# Inside the Interface of a Minibinder on a Thioesterase Family Protein

The target is a thioesterase family protein from Micrococcales.

Target sequence: MRGGRPVDDEVLRLPVVDRGVVGTADIDFNDHMNVNVYLRILTTTTIRGLEYCGLGYDYAPRHQCGLFSVDHHARYLSELRLGAEYTTHVRLVEASSCGVRTVAMLRDVKRQRIACTLESLLLNVDHGTRKVTPFSPGIIERLNEAARAASELEWTTKGCDSIAVPGTLIAV

Starting minibinder, 79 residues: HFFDDDDDDAYDEFFFAPDDDLSEDELQERAYNRIARLFKDEPGLVIELFDTERVRQEDFGGGLSMPALAFTFKVSYER

Computed backbone of the complex, before any changes:
Amino acid sequence: MRGGRPVDDEVLRLPVVDRGVVGTADIDFNDHMNVNVYLRILTTTTIRGLEYCGLGYDYAPRHQCGLFSVDHHARYLSELRLGAEYTTHVRLVEASSCGVRTVAMLRDVKRQRIACTLESLLLNVDHGTRKVTPFSPGIIERLNEAARAASELEWTTKGCDSIAVPGTLIAV
Amino acid sequence: HFFDDDDDDAYDEFFFAPDDDLSEDELQERAYNRIARLFKDEPGLVIELFDTERVRQEDFGGGLSMPALAFTFKVSYER
């Protein structure tokens, strides 16, 4: 498995965040998924996977802070063609007082392999000051719980560990 | 078209928010070195810059928009 493709059985231990089928709006002329669609799907997956921690789509209006993806690493590993069924999965890898690192994955159901990974570093930014700021205590507590749960999963894939989280690490 | 008949190849895209301390060249080098470090034990590794793009990025909730740089590399192996 050259190039760091996640092990399918390890990804399947994560909940399904989204599922879908590649439609005509998702493909280019050659009947395979456009690169921008991979990113859109996995960005949505990342946001939805963080909703449990209070960091979903309603975070910014409630807290006057926003999560900013300041650093990401996408790996495009195989094509998805028109009609391919897919699921998405996400794991919280690390968290700190001011940031979170996630890996979202696009799974080809029929081929039983990961077609794309998105590793993201998201920082908490205060909208008024436009500076990185710590998460609230309630969110830090939820992040600690999620990091602990994620640390119980076996994970052997390289290629999804390229980004460092600034600040104080939350125990994994 | 990122993909071809060789399933061992990959395309790696790195996306960086602006950093007043780092130039575009320094960010590109950071991305290159991340790939090289991750796969340092794989013989025949070839890392080629494929694309550079200036983009805009929004926060979750849409209150802020910032410029960013994206670098895409083709990662392949010599035969």

Nobody has measured binding here: the structures and the effects described below are all the output of a structure prediction model.

## The binder's first residue and first strand

The starting design is the first current lead. Its His1, in the N-terminal loop, hydrogen-bonds to the target's Asn30, and its Phe15, on the first strand, packs on the target's His72 and pairs with it backbone to backbone. Does combining His1 to Asn with Phe15 to Arg reduce the binder's affinity for the target?

No, the prediction is that it raises it, and this variant becomes the current lead. Arg15 keeps both the packing and the backbone pairing with His72, while Asn1 makes only light contact around Asn30. The contacts don't explain the gain, and the two mutations can't be separated.

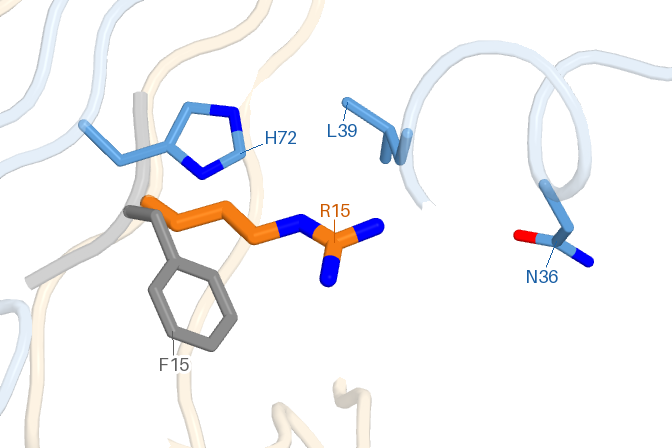
Close-up of Phe15 to Arg, with the old side chain in gray, the new one in orange and the target's Asn36, Leu39 and His72 in blue. Throughout, dashed lines are the polar contacts of just the one model drawn; the text goes by what most predictions agree on, which may be fewer bonds.

## The binder's helix over Asp71 and the 158–162 loop

On the binder's helix, Arg34 forms a salt bridge with the target's Asp71 and packs on Ser162. In a loop further along, the binder's Asp59 packs on the target's Phe68. Would swapping the current lead for the Arg34 to Phe, Asp59 to Lys variant improve our hit against the target?

No, a large setback is predicted, and the lead stays. Phe34 only grazes the target's Asp161, Lys59 only grazes Leu67, and the whole binder shifts, costing Leu38 its packing on Gly159 and Ser162. A likely contributor is charge: phenylalanine can't replace arginine's salt bridge to Asp71.

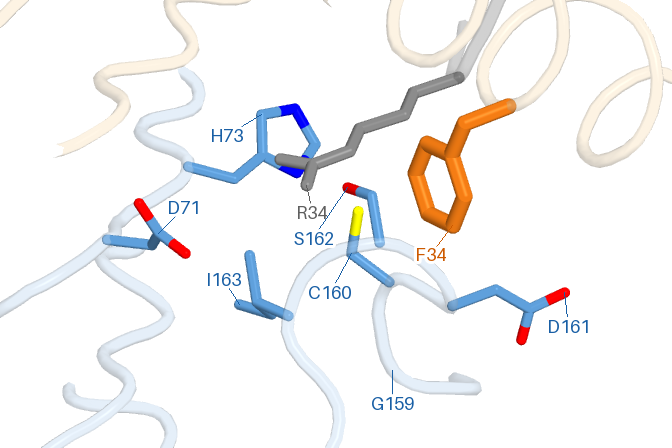
Close-up of Arg34 to Phe, with target residues including Asp71, Asp161 and Ser162.

One helical turn along from Arg34, the binder's Leu38 packs on the target's Gly159 and Ser162. Suppose the current lead acquires Leu38 to Phe along with Asn1 to Met, at a position that has only light contacts: which direction would binding move?

Downward, most likely, and by a wide margin in the model, so the lead is unchanged. Phe38 still packs on Gly159 and adds Gly4, but gives up Ser162. Met1 gains packing on Val35 and Tyr76, which doesn't rescue the pair. Perhaps the bulkier ring fits poorly where leucine sat.

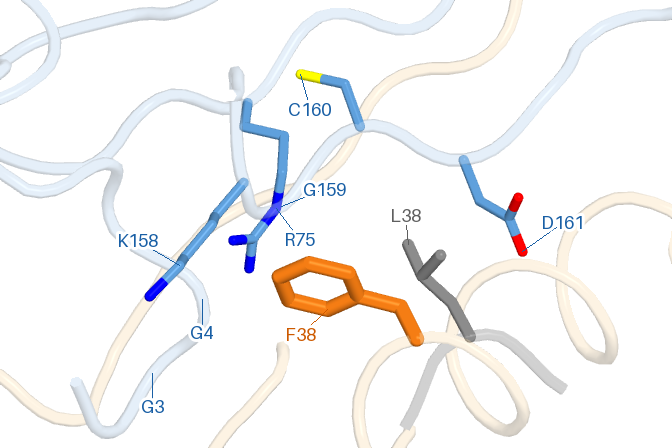
Close-up of Leu38 to Phe, with target residues including Gly4, Gly159 and Asp161.

Now both helix positions change to lysine: Arg34, with its salt bridge to the target's Asp71, and Leu38, with its packing on Gly159 and Ser162. Is the Arg34 to Lys, Leu38 to Lys variant going to bind the target worse?

Yes, worse, by the model's estimate, and it is set aside. Lys34 hydrogen-bonds to the backbone of Ser162 but loses the salt bridge with Asp71. Lys38 finds a new one with Asp161, packs on Lys158 and Gly159, and hydrogen-bonds to Lys158's backbone. One possible cost is that Lys38 brings a positive charge close to the target's own Lys158.

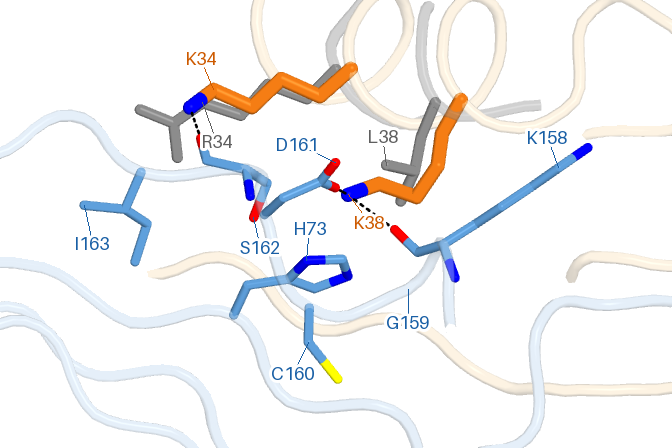
Close-up of Leu38 to Lys and Arg34 to Lys, with target residues including Lys158, Asp161 and Ser162.

## The first strand against His73 to Tyr76

The binder's Asp12, on the first strand, hydrogen-bonds to the target's His73, forms a salt bridge with Arg75 and packs on both. Asn1 still touches the target only lightly. Does Asp12 to Glu, made together with Asn1 to Gly, reduce the binder's affinity for the target?

Yes, it is predicted to reduce it, and the current lead holds. Glu12 keeps the hydrogen bond and the salt bridge but loses its packing on His73, while Gly1 merely brushes Asp28 and Asn30. Glutamate carries the same charge on a longer side chain, so length may matter here, though Gly1 could share the blame.

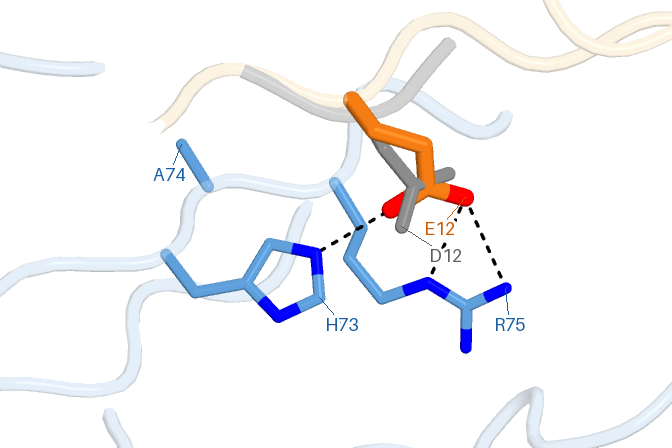
Close-up of Asp12 to Glu, with the target's His73, Ala74 and Arg75.

The same aspartate, with its polar contacts to His73 and Arg75, can also be replaced by a large aromatic. Would swapping the current lead for the Asp12 to Trp, Asp59 to Ile variant improve our hit against the target, given that Asp59 packs on Phe68?

No, a severe setback is expected, and the lead remains. The model doesn't settle on a reliable placement for this variant, so no new contacts can be described. Tryptophan has no charge with which to answer Arg75, which probably hurts, but the change at Asp59 may contribute as well.

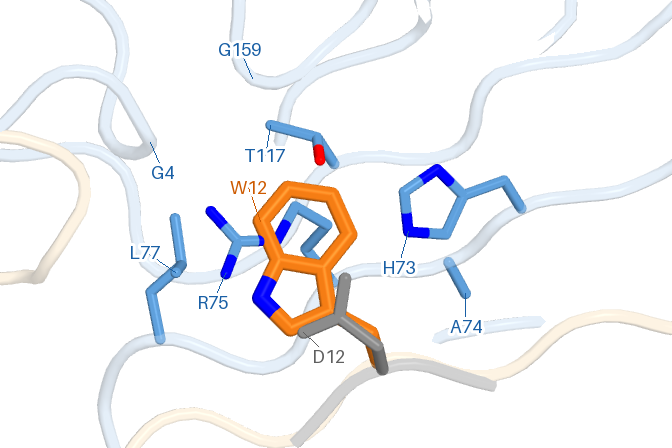
Asp12 to Trp laid onto the earlier design's pose, with target residues including His73, Arg75 and Gly159.

Two of the binder's phenylalanines come next: Phe2, in the N-terminal loop, packs on the target's Tyr76, and Phe14, on the first strand, packs on His73. In a hypothetical where the current lead acquires Phe2 to Ile and Phe14 to Leu, which direction would binding move?

Probably nowhere; the prediction stays flat, and the lead is kept. Ile2 packs on Val35 instead of Tyr76, and Leu14 stays on His73. All four side chains are hydrophobic, which may be enough for these spots.

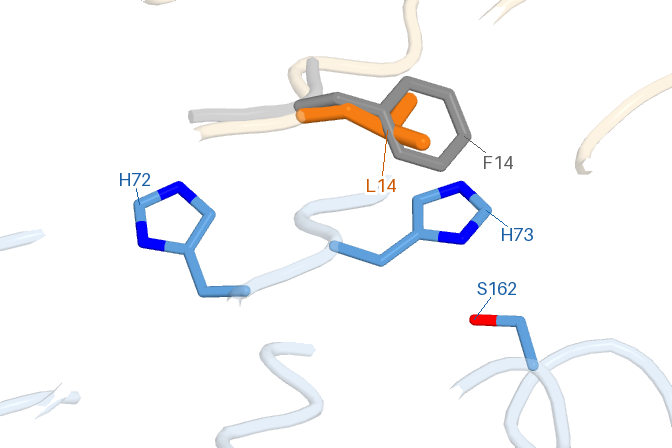
Close-up of Phe14 to Leu, with the target's His72, His73 and Ser162.

## Leu38 and its neighbors on the strand

The binder's Leu38 packs on the target's Gly159 and Ser162, while its Asp7, in the N-terminal loop, sits loosely near Arg2 and Arg5. Is the Asp7 to Val, Leu38 to Met variant going to bind the target worse?

Yes, worse, according to the model, so nothing is carried forward. Met38 holds on to Gly159 and reaches His73, but lets go of Ser162. Val7 stays loose, now near Arg5 and Arg113. Losing a negative charge beside arginines may cost something, though the pair doesn't show which mutation matters more.

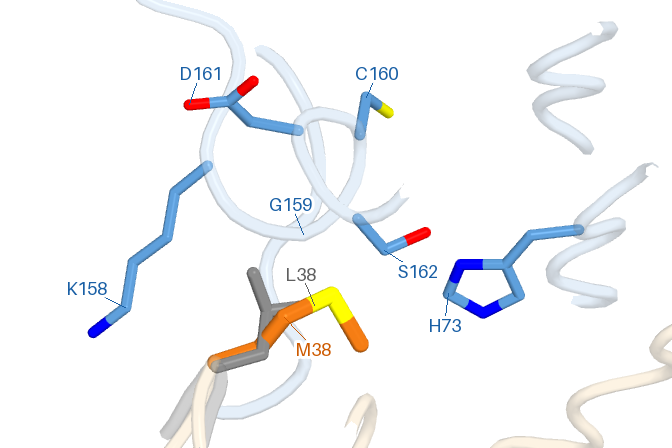
Close-up of Leu38 to Met, with target residues including His73, Gly159 and Ser162.

On the first strand, the binder's Tyr11 packs on the target's Tyr76 and pairs with it backbone to backbone. Does Tyr11 to Pro, alongside Asn1 to His at the lightly touching N-terminus, reduce the binder's affinity for the target?

Yes, sharply, if the prediction holds, and the current lead stands. No trustworthy placement emerges, so there are no new contacts to read. Proline is a poor match for the backbone hydrogen bonding of a strand, which is the likeliest problem.

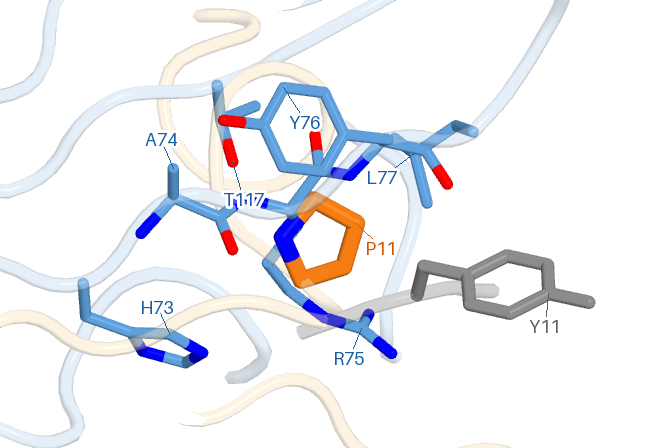
Tyr11 to Pro laid onto the earlier design's pose, with target residues including Ala74, Arg75 and Tyr76.

The binder's Glu13 pairs backbone to backbone with the target's Ala74, and its side chain hydrogen-bonds to Tyr76. Leu38 keeps its place on Gly159 and Ser162. Would swapping the current lead for the Glu13 to Lys, Leu38 to Gln variant improve our hit against the target?

No, a setback is predicted, and the lead is retained. Lys13 keeps the backbone pairing but loses Tyr76. Gln38 touches the same two residues as leucine did, and a few new contacts appear elsewhere, including Tyr77 with the backbone of Gly3. The lost hydrogen bond to Tyr76 is a plausible reason, but polar Gln38 can't be ruled out.

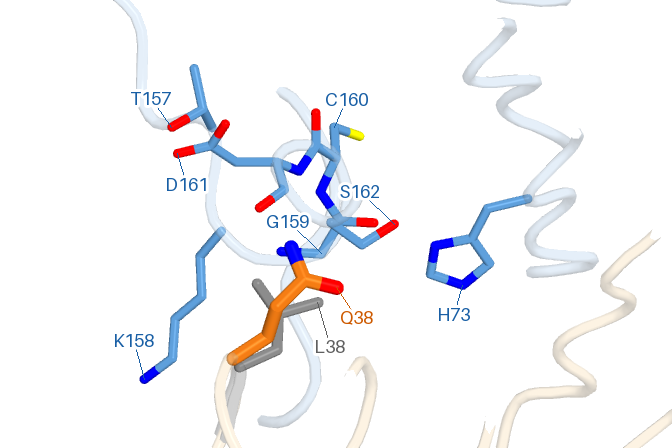
Close-up of Leu38 to Gln, with target residues including His73, Gly159 and Ser162.

## The loop around Phe60, position 61 and Leu64

In the loop leading into the binder's third strand, Gly61 just brushes the target's Tyr57 and Ala60, and nearby Ser65 has no steady contact. In a hypothetical where the current lead acquires Gly61 to Tyr and Ser65 to Thr, which direction would binding move?

Upward, most likely, and this variant becomes the new current lead. Tyr61 packs on Ile47, Leu55, Tyr57, Tyr59, Ala60, Gly66 and Leu67, and hydrogen-bonds to Leu55's backbone. The binder's Leu64 also gains packing on Val125 and Arg130, while Thr65 only grazes Arg130. A large aromatic filling a spot where glycine offered no side chain is the probable source of the gain.

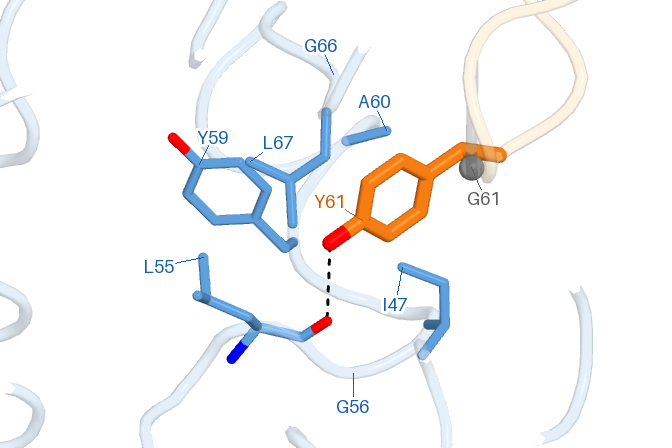
Close-up of Gly61 to Tyr, with target residues including Ile47, Leu55, Tyr59 and Leu67.

What if Tyr61, with all that packing, goes back to glycine while Leu38, on Gly159 and Ser162, becomes valine? Is the Leu38 to Val, Tyr61 to Gly variant going to bind the target worse?

Yes, far worse in the prediction, and the lead with Tyr61 stays. Gly61 barely reaches Tyr57, and two neighboring contacts vanish: Asp59 with His127 and Leu64 with Val125. Val38 still packs on Gly159 and Ser162, and on Lys158 too. Losing the tyrosine's broad surface is the likelier cause, though valine is not cleared.

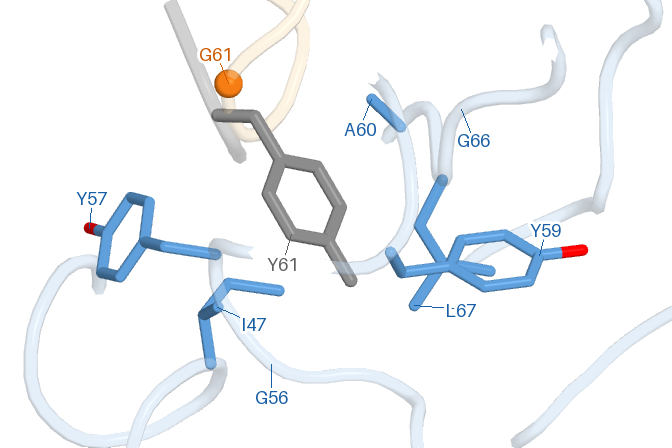
Close-up of Tyr61 to Gly, with target residues including Ile47, Tyr57, Tyr59 and Leu67.

Tyr61 can instead become a smaller hydrophobic residue, while its neighbor Leu64, packed on the target's Val125 and Arg130, becomes a larger one. Does Tyr61 to Ile with Leu64 to Trp reduce the binder's affinity for the target?

Yes, the model expects a large reduction, and the variant is dropped. It gives no dependable placement, so the new contacts are unknown. Isoleucine lacks tyrosine's ring and hydroxyl, which may matter, but the bulk of Trp64 is an equally open suspect.

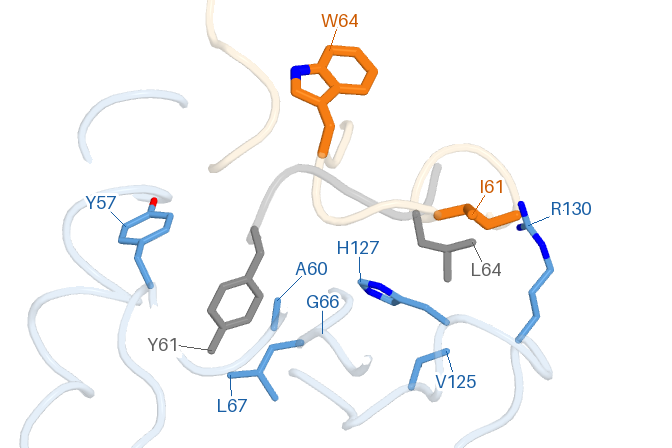
Tyr61 to Ile and Leu64 to Trp laid onto the earlier design's pose, with target residues including Tyr57, Leu67, Val125 and Arg130.

The binder's Phe60 packs on the target's Thr43, Thr46, Ile47, Ser69 and Leu122, and pairs with Leu67 through its backbone. Ala10, at the start of the first strand, packs on Met1. Would swapping the current lead for the Ala10 to Val, Phe60 to Met variant improve our hit against the target?

No, a setback in the model's view, and the lead is unchanged. Met60 keeps most of the contacts and the backbone pairing, but leaves Ser69. Val10 moves to Leu77, and Phe2 and Phe3 lose their packing on Tyr76. Valine's extra bulk may disturb that N-terminal end, although the loss of Phe60's ring could also count.

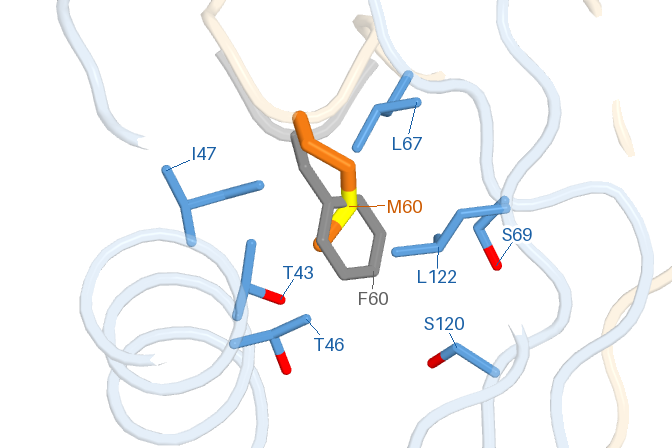
Close-up of Phe60 to Met, with target residues including Thr43, Ile47, Leu67 and Leu122.

## The strand and helix together

The binder's Phe14 packs on the target's His73, close to where Leu38 covers Gly159 and Ser162. In a hypothetical where the current lead acquires Phe14 to Tyr and Leu38 to Tyr, which direction would binding move?

Downward, most likely, and steeply; the lead remains. Tyr14 keeps its packing and adds a hydrogen bond to His73. Tyr38, however, leaves Gly159 and Ser162 for His73 and Arg75, and Phe39 loses Gly4. Tyrosine is probably too large to sit as leucine does.

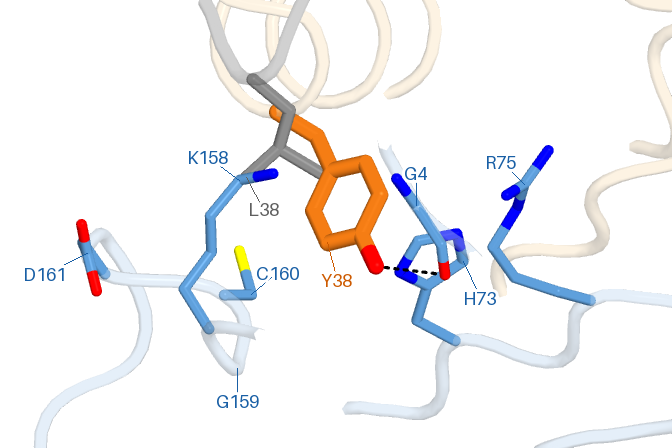
Close-up of Leu38 to Tyr, with target residues including His73, Arg75, Gly159 and Ser-side neighbor Asp161.

The binder's Arg15 packs on and pairs with the target's His72. Arg34 holds Asp71 in a salt bridge, hydrogen-bonds to Ser162's backbone and packs on Ser162 and Ile163. Is the Arg15 to Met, Arg34 to Gly variant going to bind the target worse?

Yes, much worse, the model predicts, and the lead stays put. Met15 keeps both contacts with His72, but Gly34 hardly meets Ser162. The binder's Arg30 picks up a salt bridge with Asp71, evidently without making up the difference. Glycine has no side chain to do arginine's work, which is the simplest reading.

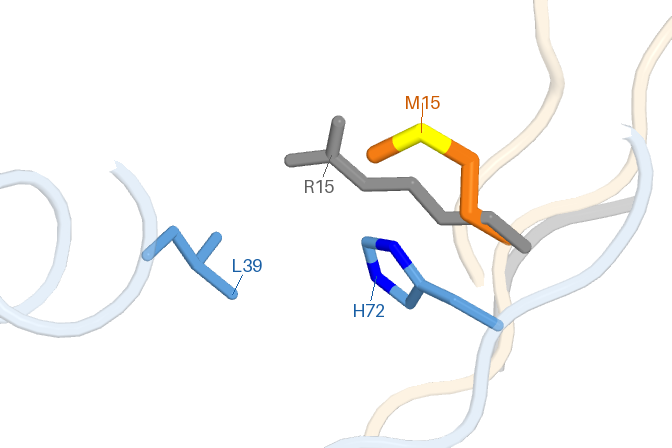
Close-up of Arg15 to Met, with the target's Leu39 and His72.

The binder's Phe3, in the N-terminal loop, packs on the target's Tyr76, Leu77, Ser78 and Glu79. Phe39, on the helix, packs on Gly4, Arg75 and Gly159. Does Phe3 to Tyr with Phe39 to His reduce the binder's affinity for the target?

No, it is predicted to leave it about as it is, so the current lead is kept. Tyr3 merely skims Arg111, while His39 packs on Gly3 and hydrogen-bonds to Arg75. Phe2 loses Val35 and Tyr76, and Leu38 loses Ser162. With so many contacts gone, the listed changes don't explain why the prediction holds level.

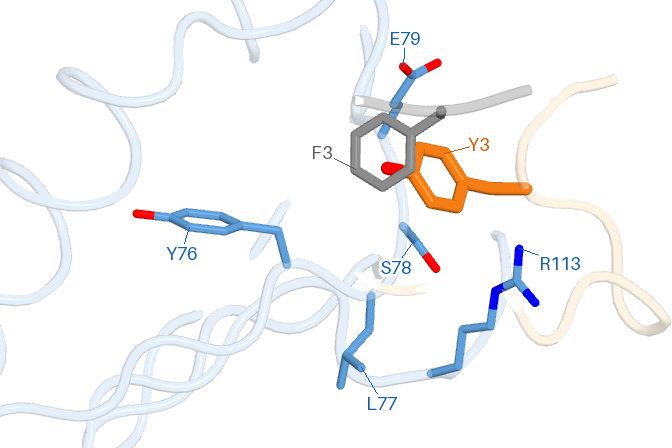
Phe3 to Tyr, with the old binder laid onto the new pose and target residues including Tyr76, Ser78 and Glu79.

The binder's Glu13 hydrogen-bonds to the target's His72 and Tyr76 and pairs with Ala74 through its backbone; next but one along the strand, Arg15 packs on and pairs with His72. Would swapping the current lead for the Glu13 to Thr, Arg15 to Phe variant improve our hit against the target?

No, a large setback is predicted, and the lead is not replaced. Thr13 keeps only the backbone pairing. Phe15 still packs on His72 and adds Leu39, but Phe2 loses both its partners, Val35 and Tyr76. Threonine is shorter and uncharged, so it may simply be unable to replace glutamate's side-chain contacts.

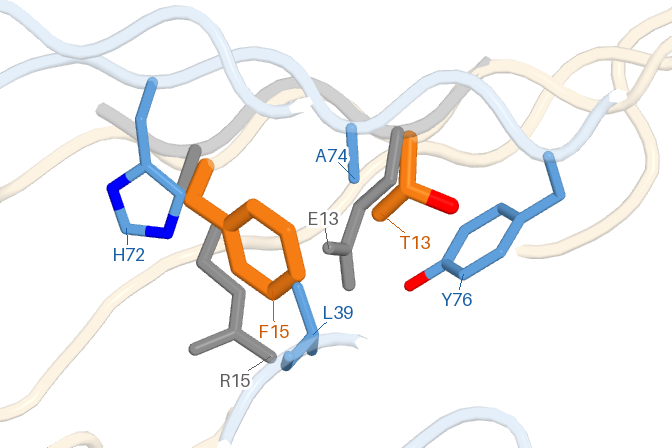
Close-up of Arg15 to Phe and Glu13 to Thr, with the target's Leu39, His72, Ala74 and Tyr76.

## The whole interface

The best design overall is therefore the lead that carries Asn1, Arg15, Tyr61 and Thr65, and it is predicted to bind far better than the starting design.

Final design: NFFDDDDDDAYDEFRFAPDDDLSEDELQERAYNRIARLFKDEPGLVIELFDTERVRQEDFYGGLTMPALAFTFKVSYER

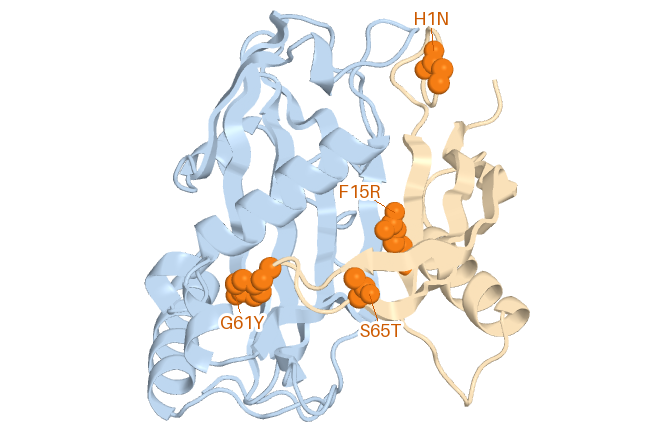
The whole final complex, with the target in pale blue, the binder in pale orange and the side chains that differ from the start as orange spheres.

## What this target wants from a binder

The predictions favor a binder whose first strand pairs with the target's strand from Val70 to Tyr76, whose helix covers Asp71 and the 158–162 loop, and whose later loop fills the surface around Ile47, Tyr59 and Leu67.

On the helix, position 34 favors arginine, facing Asp71 and Ser162; Phe, Lys and Gly all appear in losing variants. Position 38 favors leucine. Phe, Lys, Met, Gln, Val and Tyr all lose there, always with a second mutation, so the pattern is more persuasive than any single case.

On the strand, position 12 favors a short acid for His73 and Arg75, and position 13 favors glutamate. Proline at position 11 is best avoided. Arginine at 15 belongs to a winning pair, but its own share is unproven. Hydrophobic residues at 2 and 14 look interchangeable in the one variant that changes only those two.

In the loop, position 61 favors tyrosine, with glycine and isoleucine both in losing variants, and Phe60 and Leu64 are safer left alone. The broader caution is to avoid giving up charge where the target offers Asp71 or Arg75, and to avoid assuming that a new contact pays for a lost one.